Mutating a minibinder against a Cyperoideae C2 domain-containing protein

The target was a C2 domain-containing protein from Cyperoideae, possibly just one domain of it.

Target sequence: MASCATTAFSYDSNTLEVTIISAEDLRQGRHHVGRGAFVTVQSGQSVASTASGIDDTHGYPLWNERLHINAPPHGGWIQVDVAKRRHGDATNSVHIASVKIPMSDFAYGPIGYKHFLSYRLRDQEGRSNGIVNLCVRRLGGNGEAQFNGEKYTMGYPVAPVGVGYSAYHKY

Starting binder sequence: METITVKHKGKEVEAEVERRSDGTIVLTLESPDGDVYTGVQENDIDRTPEEFALWVLERIDSL

Modelled complex:
């Protein structure tokens, strides 16, 4: 499966929009993490990463970066990893901390709702290392359409819209 | 379930807070526009429900 570069035009109903907002109190050893921290989110084979965050206070990077990944099948979880690029080497990084976020914390309510999430990050020994803040939004093709009956299912205008753009757009 | 009130940009905003048995905080709030936003904060985070609500409100303004 491959995402289309025109994804802005079309997302399938199994896509999560994950905005990586910030992290807090990130450490590498006894020191706050400096520049170069970035976040990777993963669901099965679907992976996306941020650029390096802005961090005027060391250990408190800010990204505000929107990522897209496929939702896990079967109601699973997404993994969030924070790593730091080694100086001068964009392809080499050191893992800092991670967390698995269950879909139950963002797979409820209407599609398109923004779910603001704050989770403790932990190192590979299970010790606390920072907090990650993010926002997850489920994107849907016609998922809402079945619900849209009341407002949109749409034996009504927008469609043919499908005229219009509907789902048409479907992306 | 409890209701909290926070002051954001000079206005009071009410939010509903549910505390899970493991200490996780689940937040629901309605923006002045009538949109509903939710939040989940894991139990191992030293931020009160009021601080979390304010943090969410600030993010809504930015997004």
């Amino acid at each position: 499966m491959a995402s289309c570069a025109t994804t802005a035009f079309s997302y399938d109903s199994n896509t999560l929009e994950v905005t990586i907002i910030s992290a807090e109190d990130l450490r590498q050893g006894r020191h706050h993490v400096g520049r170069g921290a970035f976040v990777t989110v993963q669901s099965g084979q679907s992976v996306a990463s941020t650029a390096s965050g802005i961090d005027d206070t060391h250990g408190y990077p800010l990204w505000n970066e929107r990522l897209h990944i496929n939702a896990p099948p079967h109601g699973g979880w997404i993994q969030v990893d924070v790593a730091k690029r080694r100086h001068g080497d964009a392809t080499n990084s050191v893992h800092i901390a991670s967390v698995k976020i269950p879909m139950s914390d963002f797979a409820y309510g209407p599609i398109g709702y923004k779910h603001f999430l704050s989770y403790r990050l932990r190192d590979q020994e299970g010790r606390s290392n920072g907090i990650v803040n993010l926002c997850v939004r489920r994107l849907g093709g016609n998922g809402e359409a079945q619900f849209n009956g009341e407002k949109y299912t749409m034996g009504y205008p927008v469609a043919p819209v499908g005229v219009g753009y509907s789902a048409y757009h479907k992306y | 379930m409890e209701t909290i009130t926070v002051k954001h940009k000079g206005k009071e905003v009410e939010a509903e807070v549910e505390r899970r048995s493991d200490g996780t905080i689940v937040l629901t709030l309605e923006s002045p526009d009538g949109d509903v936003y939710t939040g989940v904060q894991e139990n191992d985070i030293d931020r009160t429900p009021e601080e979390f609500a304010l943090w969410v409100l600030e993010r809504i303004d930015s997004l």

Nothing here was measured; every structure and outcome is a prediction.

The first design changed binder arginine 20 to histidine. The arginine had formed a salt bridge with target Asp105. This variant was predicted to be a worse binder than the reference, the starting sequence. Histidine kept no steady contact, probably being too short and too weakly charged to pair with the aspartate.

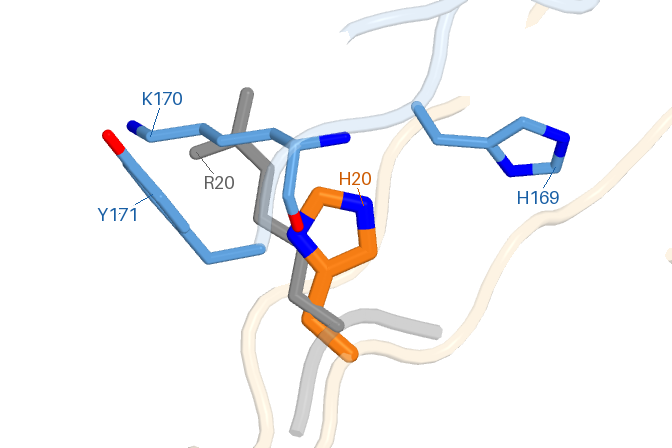
Arginine 20 to histidine near target His169, Lys170 and Tyr171, with the old binder overlaid on the new pose, the old side chain gray, the new orange and target residues blue. These views use one predicted model apiece and draw its polar contacts as dashes; the discussion ignores those that don't recur across predictions.

The next design changed threonine 28 to tyrosine and threonine 38 to serine. Only Thr38 had engaged the target, hydrogen bonding to Tyr108 and His115 and pairing backbones with Phe116. Bottom line: predicted binding was about unaffected. The pose shifted, Tyr28 reached target Tyr108 and Pro160, and Ser38 kept the hydrogen bonds, suggesting that threonine's methyl group mattered little.

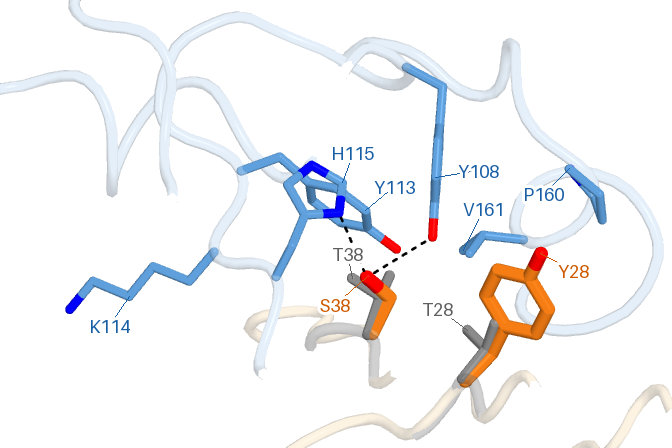
Threonine 38 to serine and threonine 28 to tyrosine near target Tyr108, His115 and Pro160, with the old binder overlaid.

Valine 40 to phenylalanine, glutamine 41 to lysine and aspartate 44 to tyrosine came together. Val40 had paired backbones with target Phe116 and Ser118, Gln41 had grazed Ser118, and Asp44 had formed salt bridges with Arg120 and Arg122. Under these mutations, the modelled interface became much weaker. Lys41 reached target Asp105, but the pose moved and the backbone pairing at 40 and both original salt bridges at 44 disappeared. Crowding and lost charge were both plausible causes.

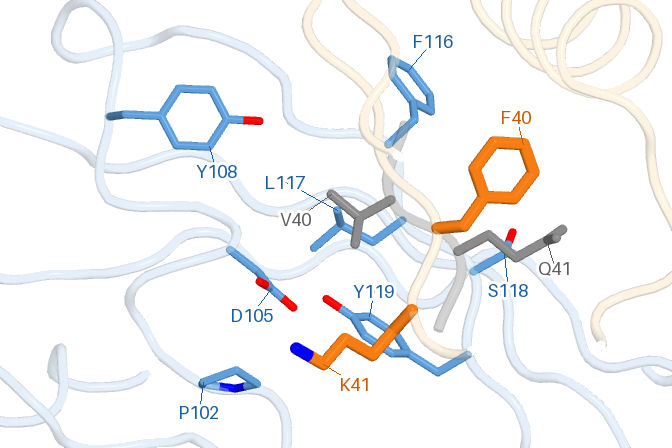
Valine 40 to phenylalanine and glutamine 41 to lysine near target Asp105, Leu117 and Ser118.

Threonine 28 to tyrosine was then tried alone, at a position with no steady contact. The variant was predicted to be about as good a binder as the reference. Its ring rested against target Tyr108, apparently adding little, and the mutation was not kept.

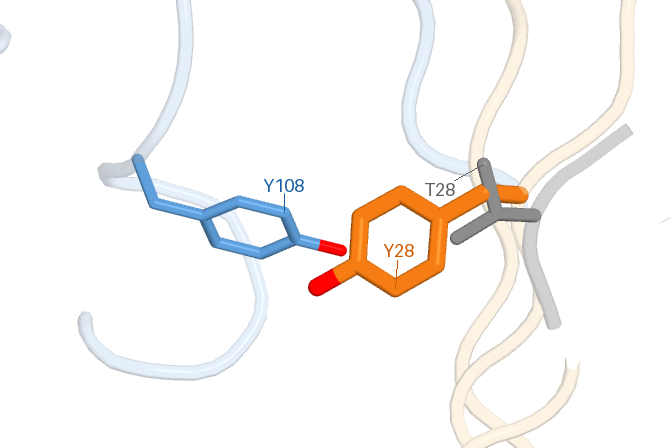
Threonine 28 to tyrosine beside target Tyr108.

Another design combined glutamate 42 to isoleucine, arginine 47 to phenylalanine and arginine 59 to tyrosine. On the target, Glu42 had touched Ser118 through Arg120, Arg47 had hydrogen bonded to Ser118, and Arg59 had lain against Ile21 and Phe116. Bottom line: much poorer predicted binding. No reliable pose emerged, so the cost of losing three charged side chains could not be apportioned.

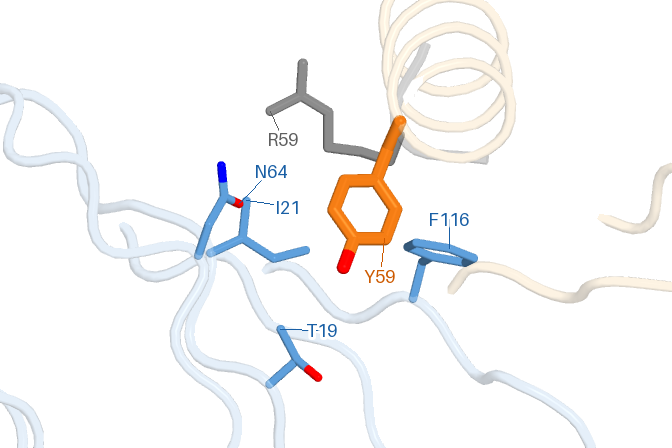
Arginine 59 to tyrosine near target Ile21 and Phe116, with the variant overlaid on the earlier pose.

Next came leucine 29 to isoleucine, serine 31 to aspartate and glutamate 42 to aspartate. Only Glu42 had held steady contacts, with target Ser118, Tyr119 and Arg120. Under these mutations, the modelled interface became much stronger, and this design became the reference. Asp42 made the same contacts and the other two still made none, leaving the gain unexplained.

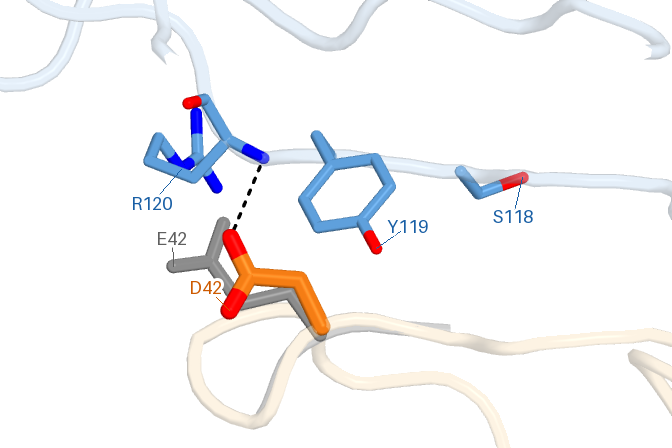
Glutamate 42 to aspartate beside target Ser118, Tyr119 and Arg120.

Threonine 38 to aspartate was paired with phenylalanine 52 to tyrosine. Thr38 had hydrogen bonded to target Tyr108 and His115, while Phe52 had only brushed Phe116 and Ser118. The variant was predicted to be a far worse binder than the reference. Asp38 lost the His115 hydrogen bond, Tyr52 bonded to the target's Phe116 backbone, and binder Tyr37 and Trp55 lost hold of Phe116. A charge among aromatic rings may have been costly, though either mutation could have been responsible.

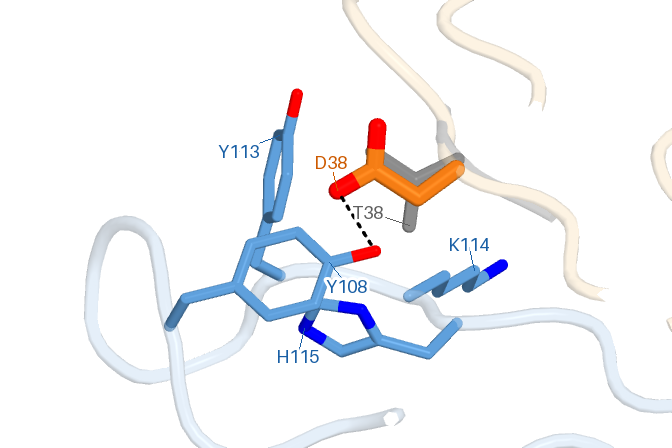
Threonine 38 to aspartate among target Tyr108, Tyr113, Lys114 and His115.

Two helix mutations followed, valine 56 to isoleucine and isoleucine 60 to glutamine. Both old residues had leaned on target Phe116. Bottom line: improved predicted binding, making this the reference. Ile56 stayed on Phe116, binder Arg59 left it, and Gln60 hydrogen bonded to target Lys114. The larger side chain at 56 may have covered the ring better, but the two effects were not separated.

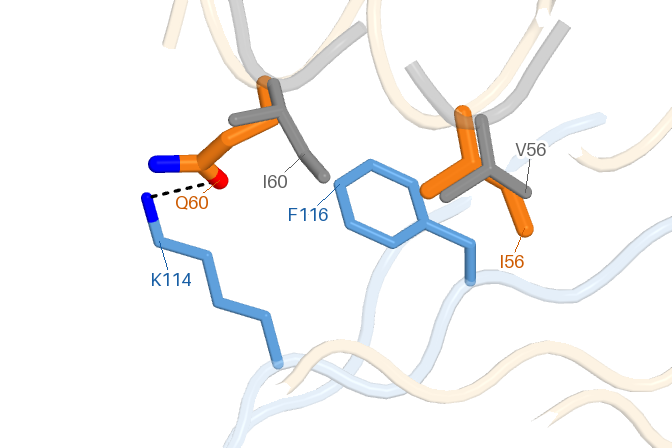
Isoleucine 60 to glutamine and valine 56 to isoleucine beside target Lys114 and Phe116.

The following design carried arginine 20 to threonine, valine 36 to serine and leucine 63 to glycine. The old residues had contacted target Asp105, Tyr113 and Phe116, respectively. Under these mutations, the modelled interface became much weaker. Ser36 still met Tyr113, but Thr20 and Gly63 had no lasting contacts. Losing a salt bridge and hydrophobic cover together was the likely cause.

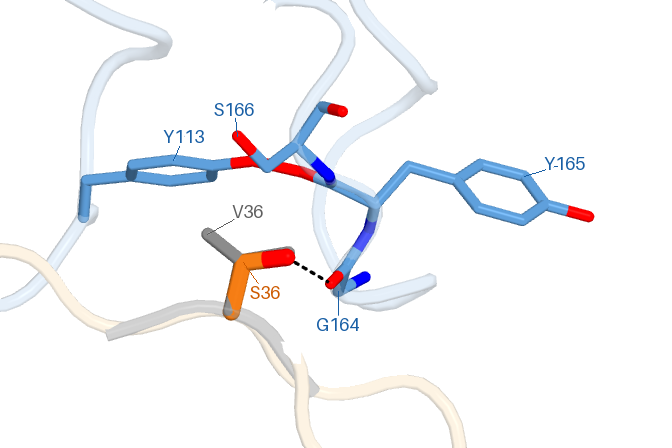
Valine 36 to serine near target Tyr113 and Tyr165, with the old binder overlaid.

Glutamine 41 to histidine, arginine 47 to glutamate and leucine 63 to lysine were tested together. Gln41 had skimmed target Ser118, Arg47 had hydrogen bonded to it, and Leu63 had touched Phe116. The variant was predicted to be a far worse binder than the reference. His41 remained marginal, while Glu47 and Lys63 lost contact. The charge reversal at 47, or a charge placed beside a hydrophobic patch at 63, could have accounted for this.

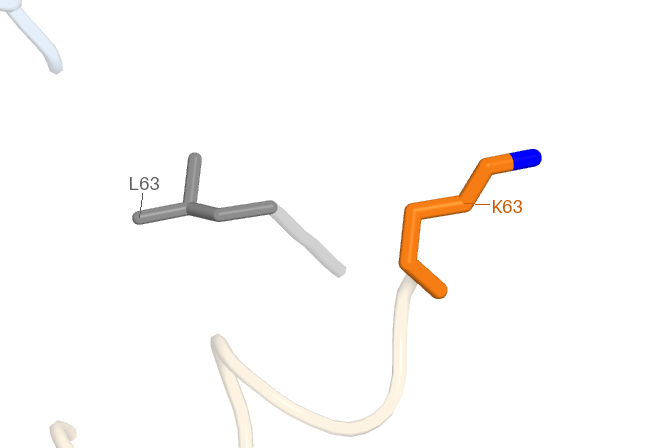
Leucine 63 to lysine, with the old binder overlaid and no target residue close enough to draw.

Threonine 38 to tyrosine was made alone, replacing the hydrogen-bonding partner of target Tyr108 and His115. Bottom line: improved predicted binding, and the design became the reference. Tyr38 gave up those bonds, kept its backbone pairing, and spread across target Tyr108, Gly109, Pro110, Tyr113 and His115. Broad packing in this ring-rich loop seemed worth more than the small hydroxyl's bonds.

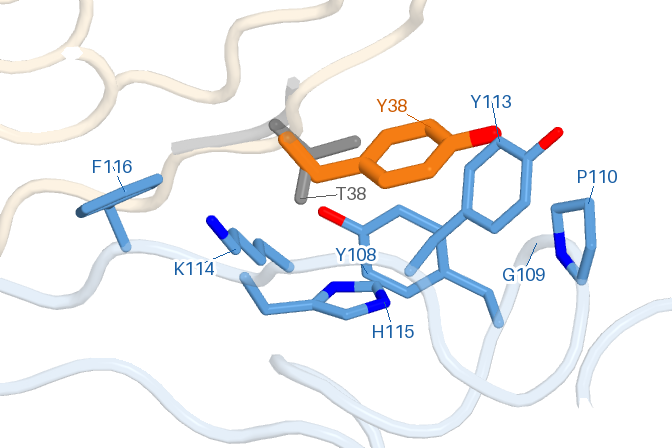
Threonine 38 to tyrosine among target Tyr108, Gly109, Pro110, Tyr113 and His115.

The next design took tyrosine 38 to serine and isoleucine 56 to valine, residues that had covered the target's Tyr108 loop and Phe116. Under these mutations, the modelled interface became much weaker. Ser38 restored the hydrogen bonds to Tyr108 and His115 but packed only against Tyr108, while Val56 still touched Phe116. Both side chains probably buried less surface.

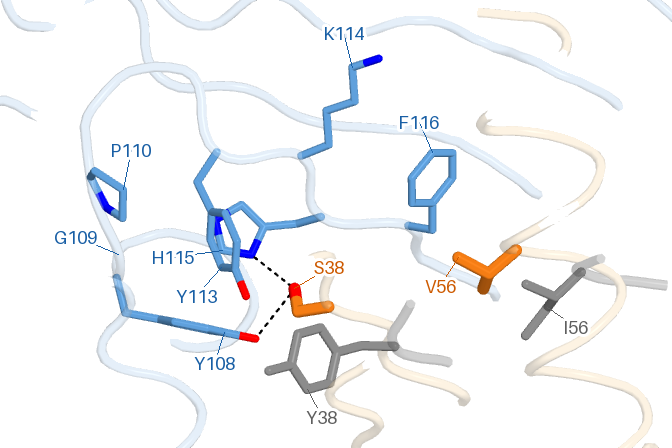
Tyrosine 38 to serine and isoleucine 56 to valine near target Tyr108, Pro110, His115 and Phe116.

Tyrosine 38 to leucine was combined with glycine 39 to aspartate and aspartate 42 to methionine. Tyr38 had filled the target loop, Gly39 had lightly touched Tyr108 and Phe116, and Asp42 had paired backbones with Ser118. The variant was predicted to be a far worse binder than the reference. It had no dependable pose to interpret, though a charged side chain at 39 might have disturbed the strand pairing.

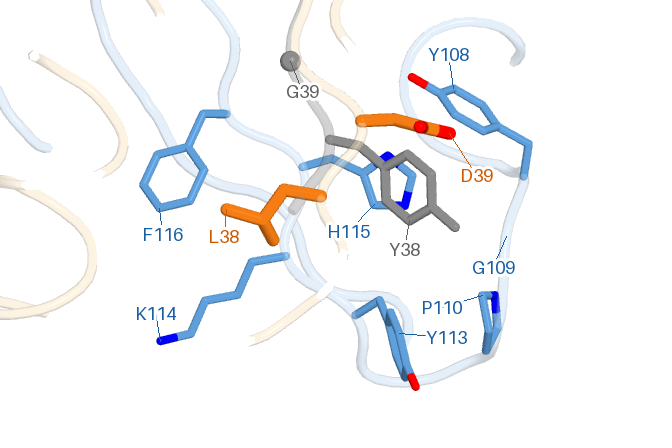
Tyrosine 38 to leucine and glycine 39 to aspartate near target Tyr108 and Phe116, with the variant overlaid on the earlier pose.

Aspartate 42 to glutamate came with leucine 63 to valine. Asp42 had contacted target Ser118 through Arg120, and Leu63 had met Phe116. Bottom line: predicted binding was about unaffected, and the reference stood. Glu42 kept the same contacts. Val63 touched target Thr19, Ile21, Lys114, Phe116 and Cys135, while binder Trp55 left Phe116, perhaps offsetting this. The result cautioned against crediting Asp42 alone with the earlier gain.

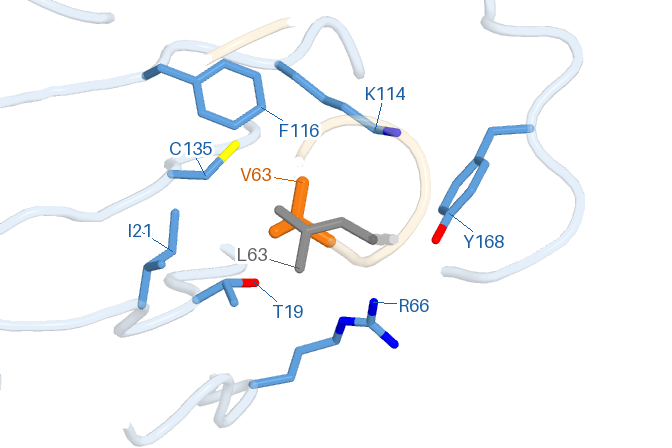
Leucine 63 to valine near target Thr19, Ile21, Phe116 and Cys135, with the old binder overlaid.

Another design joined tyrosine 38 to serine, glutamine 41 to asparagine and isoleucine 56 to valine. The old residues had covered the target's Tyr108 loop, grazed Ser118 and pressed on Phe116, respectively. Under these mutations, the modelled interface became much weaker. Ser38 made no side-chain hydrogen bonds, Asn41 stayed peripheral, and Val56 remained on Phe116. Reduced packing was again the likely reason.

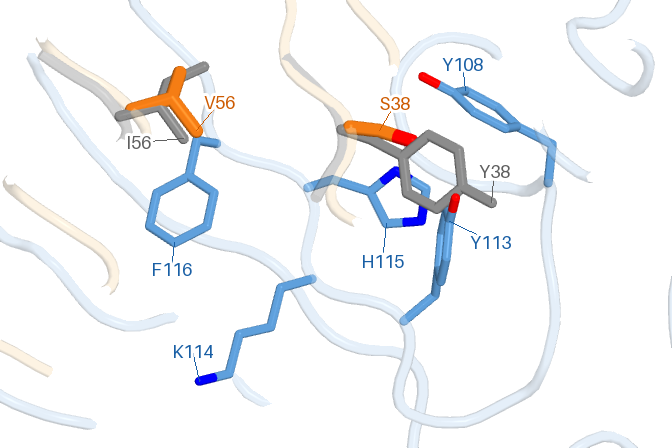
Tyrosine 38 to serine and isoleucine 56 to valine near target Tyr108, His115 and Phe116, with the old binder overlaid.

Arginine 20 to lysine and glutamine 60 to glycine altered the partners of target Asp105 and Lys114. The variant was predicted to be about as good a binder as the reference, which was retained. Lys20 preserved the salt bridge, and Gly60 bonded to Lys114 through its backbone. A long positive side chain seemed sufficient at 20, and glutamine looked dispensable at 60.

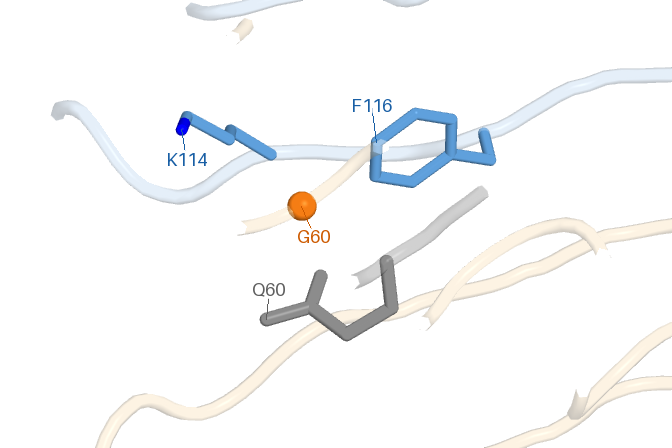
Glutamine 60 to glycine beside target Lys114 and Phe116.

Proline 32 to alanine, valine 36 to proline and tyrosine 38 to serine were made together. Pro32 had lacked steady contacts, Val36 had touched target Tyr113, and Tyr38 had spanned the Tyr108 loop. Bottom line: much poorer predicted binding. Ala32 stayed clear, Pro36 still met Tyr113, and Ser38, despite its hydrogen bonds, did not reach target Gly109 or Pro110. Losing the ring probably hurt, and proline may also have strained the strand.

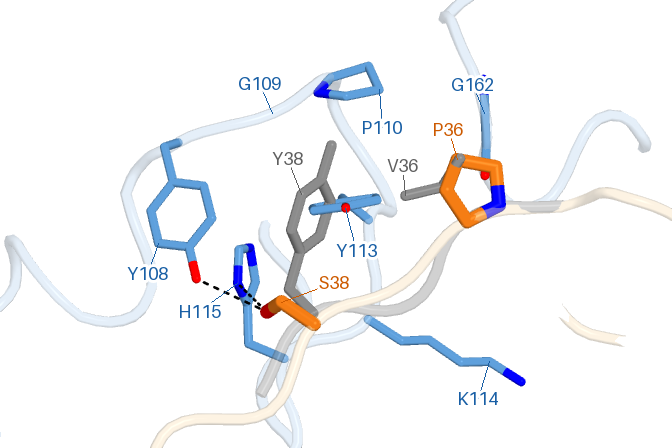
Tyrosine 38 to serine and valine 36 to proline near target Tyr108, Pro110, Tyr113 and His115.

The best design overall carried Ile29, Asp31, Tyr38, Asp42, Ile56 and Gln60. It had a confidently modelled interface and was predicted to bind far better than the start.

Final binder sequence: METITVKHKGKEVEAEVERRSDGTIVLTIEDPDGDVYYGVQDNDIDRTPEEFALWILERQDSL

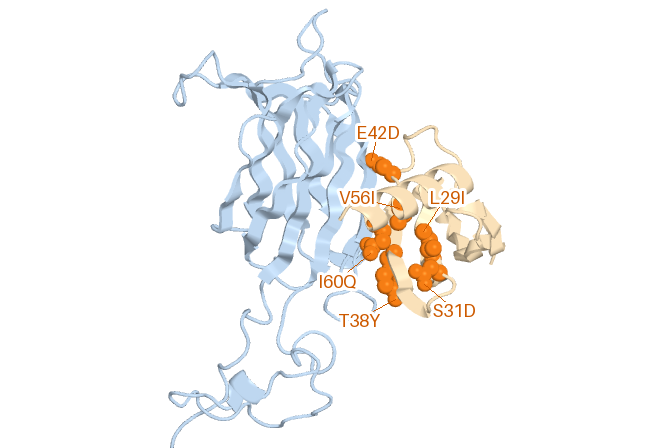
The final complex, with the target pale blue, the binder pale orange and side chains that differ from the start as orange spheres.

For this target, the predictions favored a binder whose backbone at 38, 40 and 42 paired with target Lys114, Phe116 and Ser118. They favored tyrosine at 38 to fill the Tyr108 loop, valine at 40, and either acidic residue at 42. On the flanks, they favored arginine or lysine at 20 for target Asp105, aspartate at 44 for Arg120 and Arg122, and arginine at 47 for Ser118. Hydrophobic binder residues completed the interface, with Val36 on target Tyr113, Ile45 on Tyr119 and Ile131, and Trp55, Ile56 and Leu63 around Phe116.

The predictions argued against losing the positive charge at 20. They also disfavored replacing Tyr38 with smaller residues, adding bulk at 39 or 40, removing the native charge at 42, 44 or 47, and putting glycine or lysine at 63, although these warnings all came from designs with several mutations.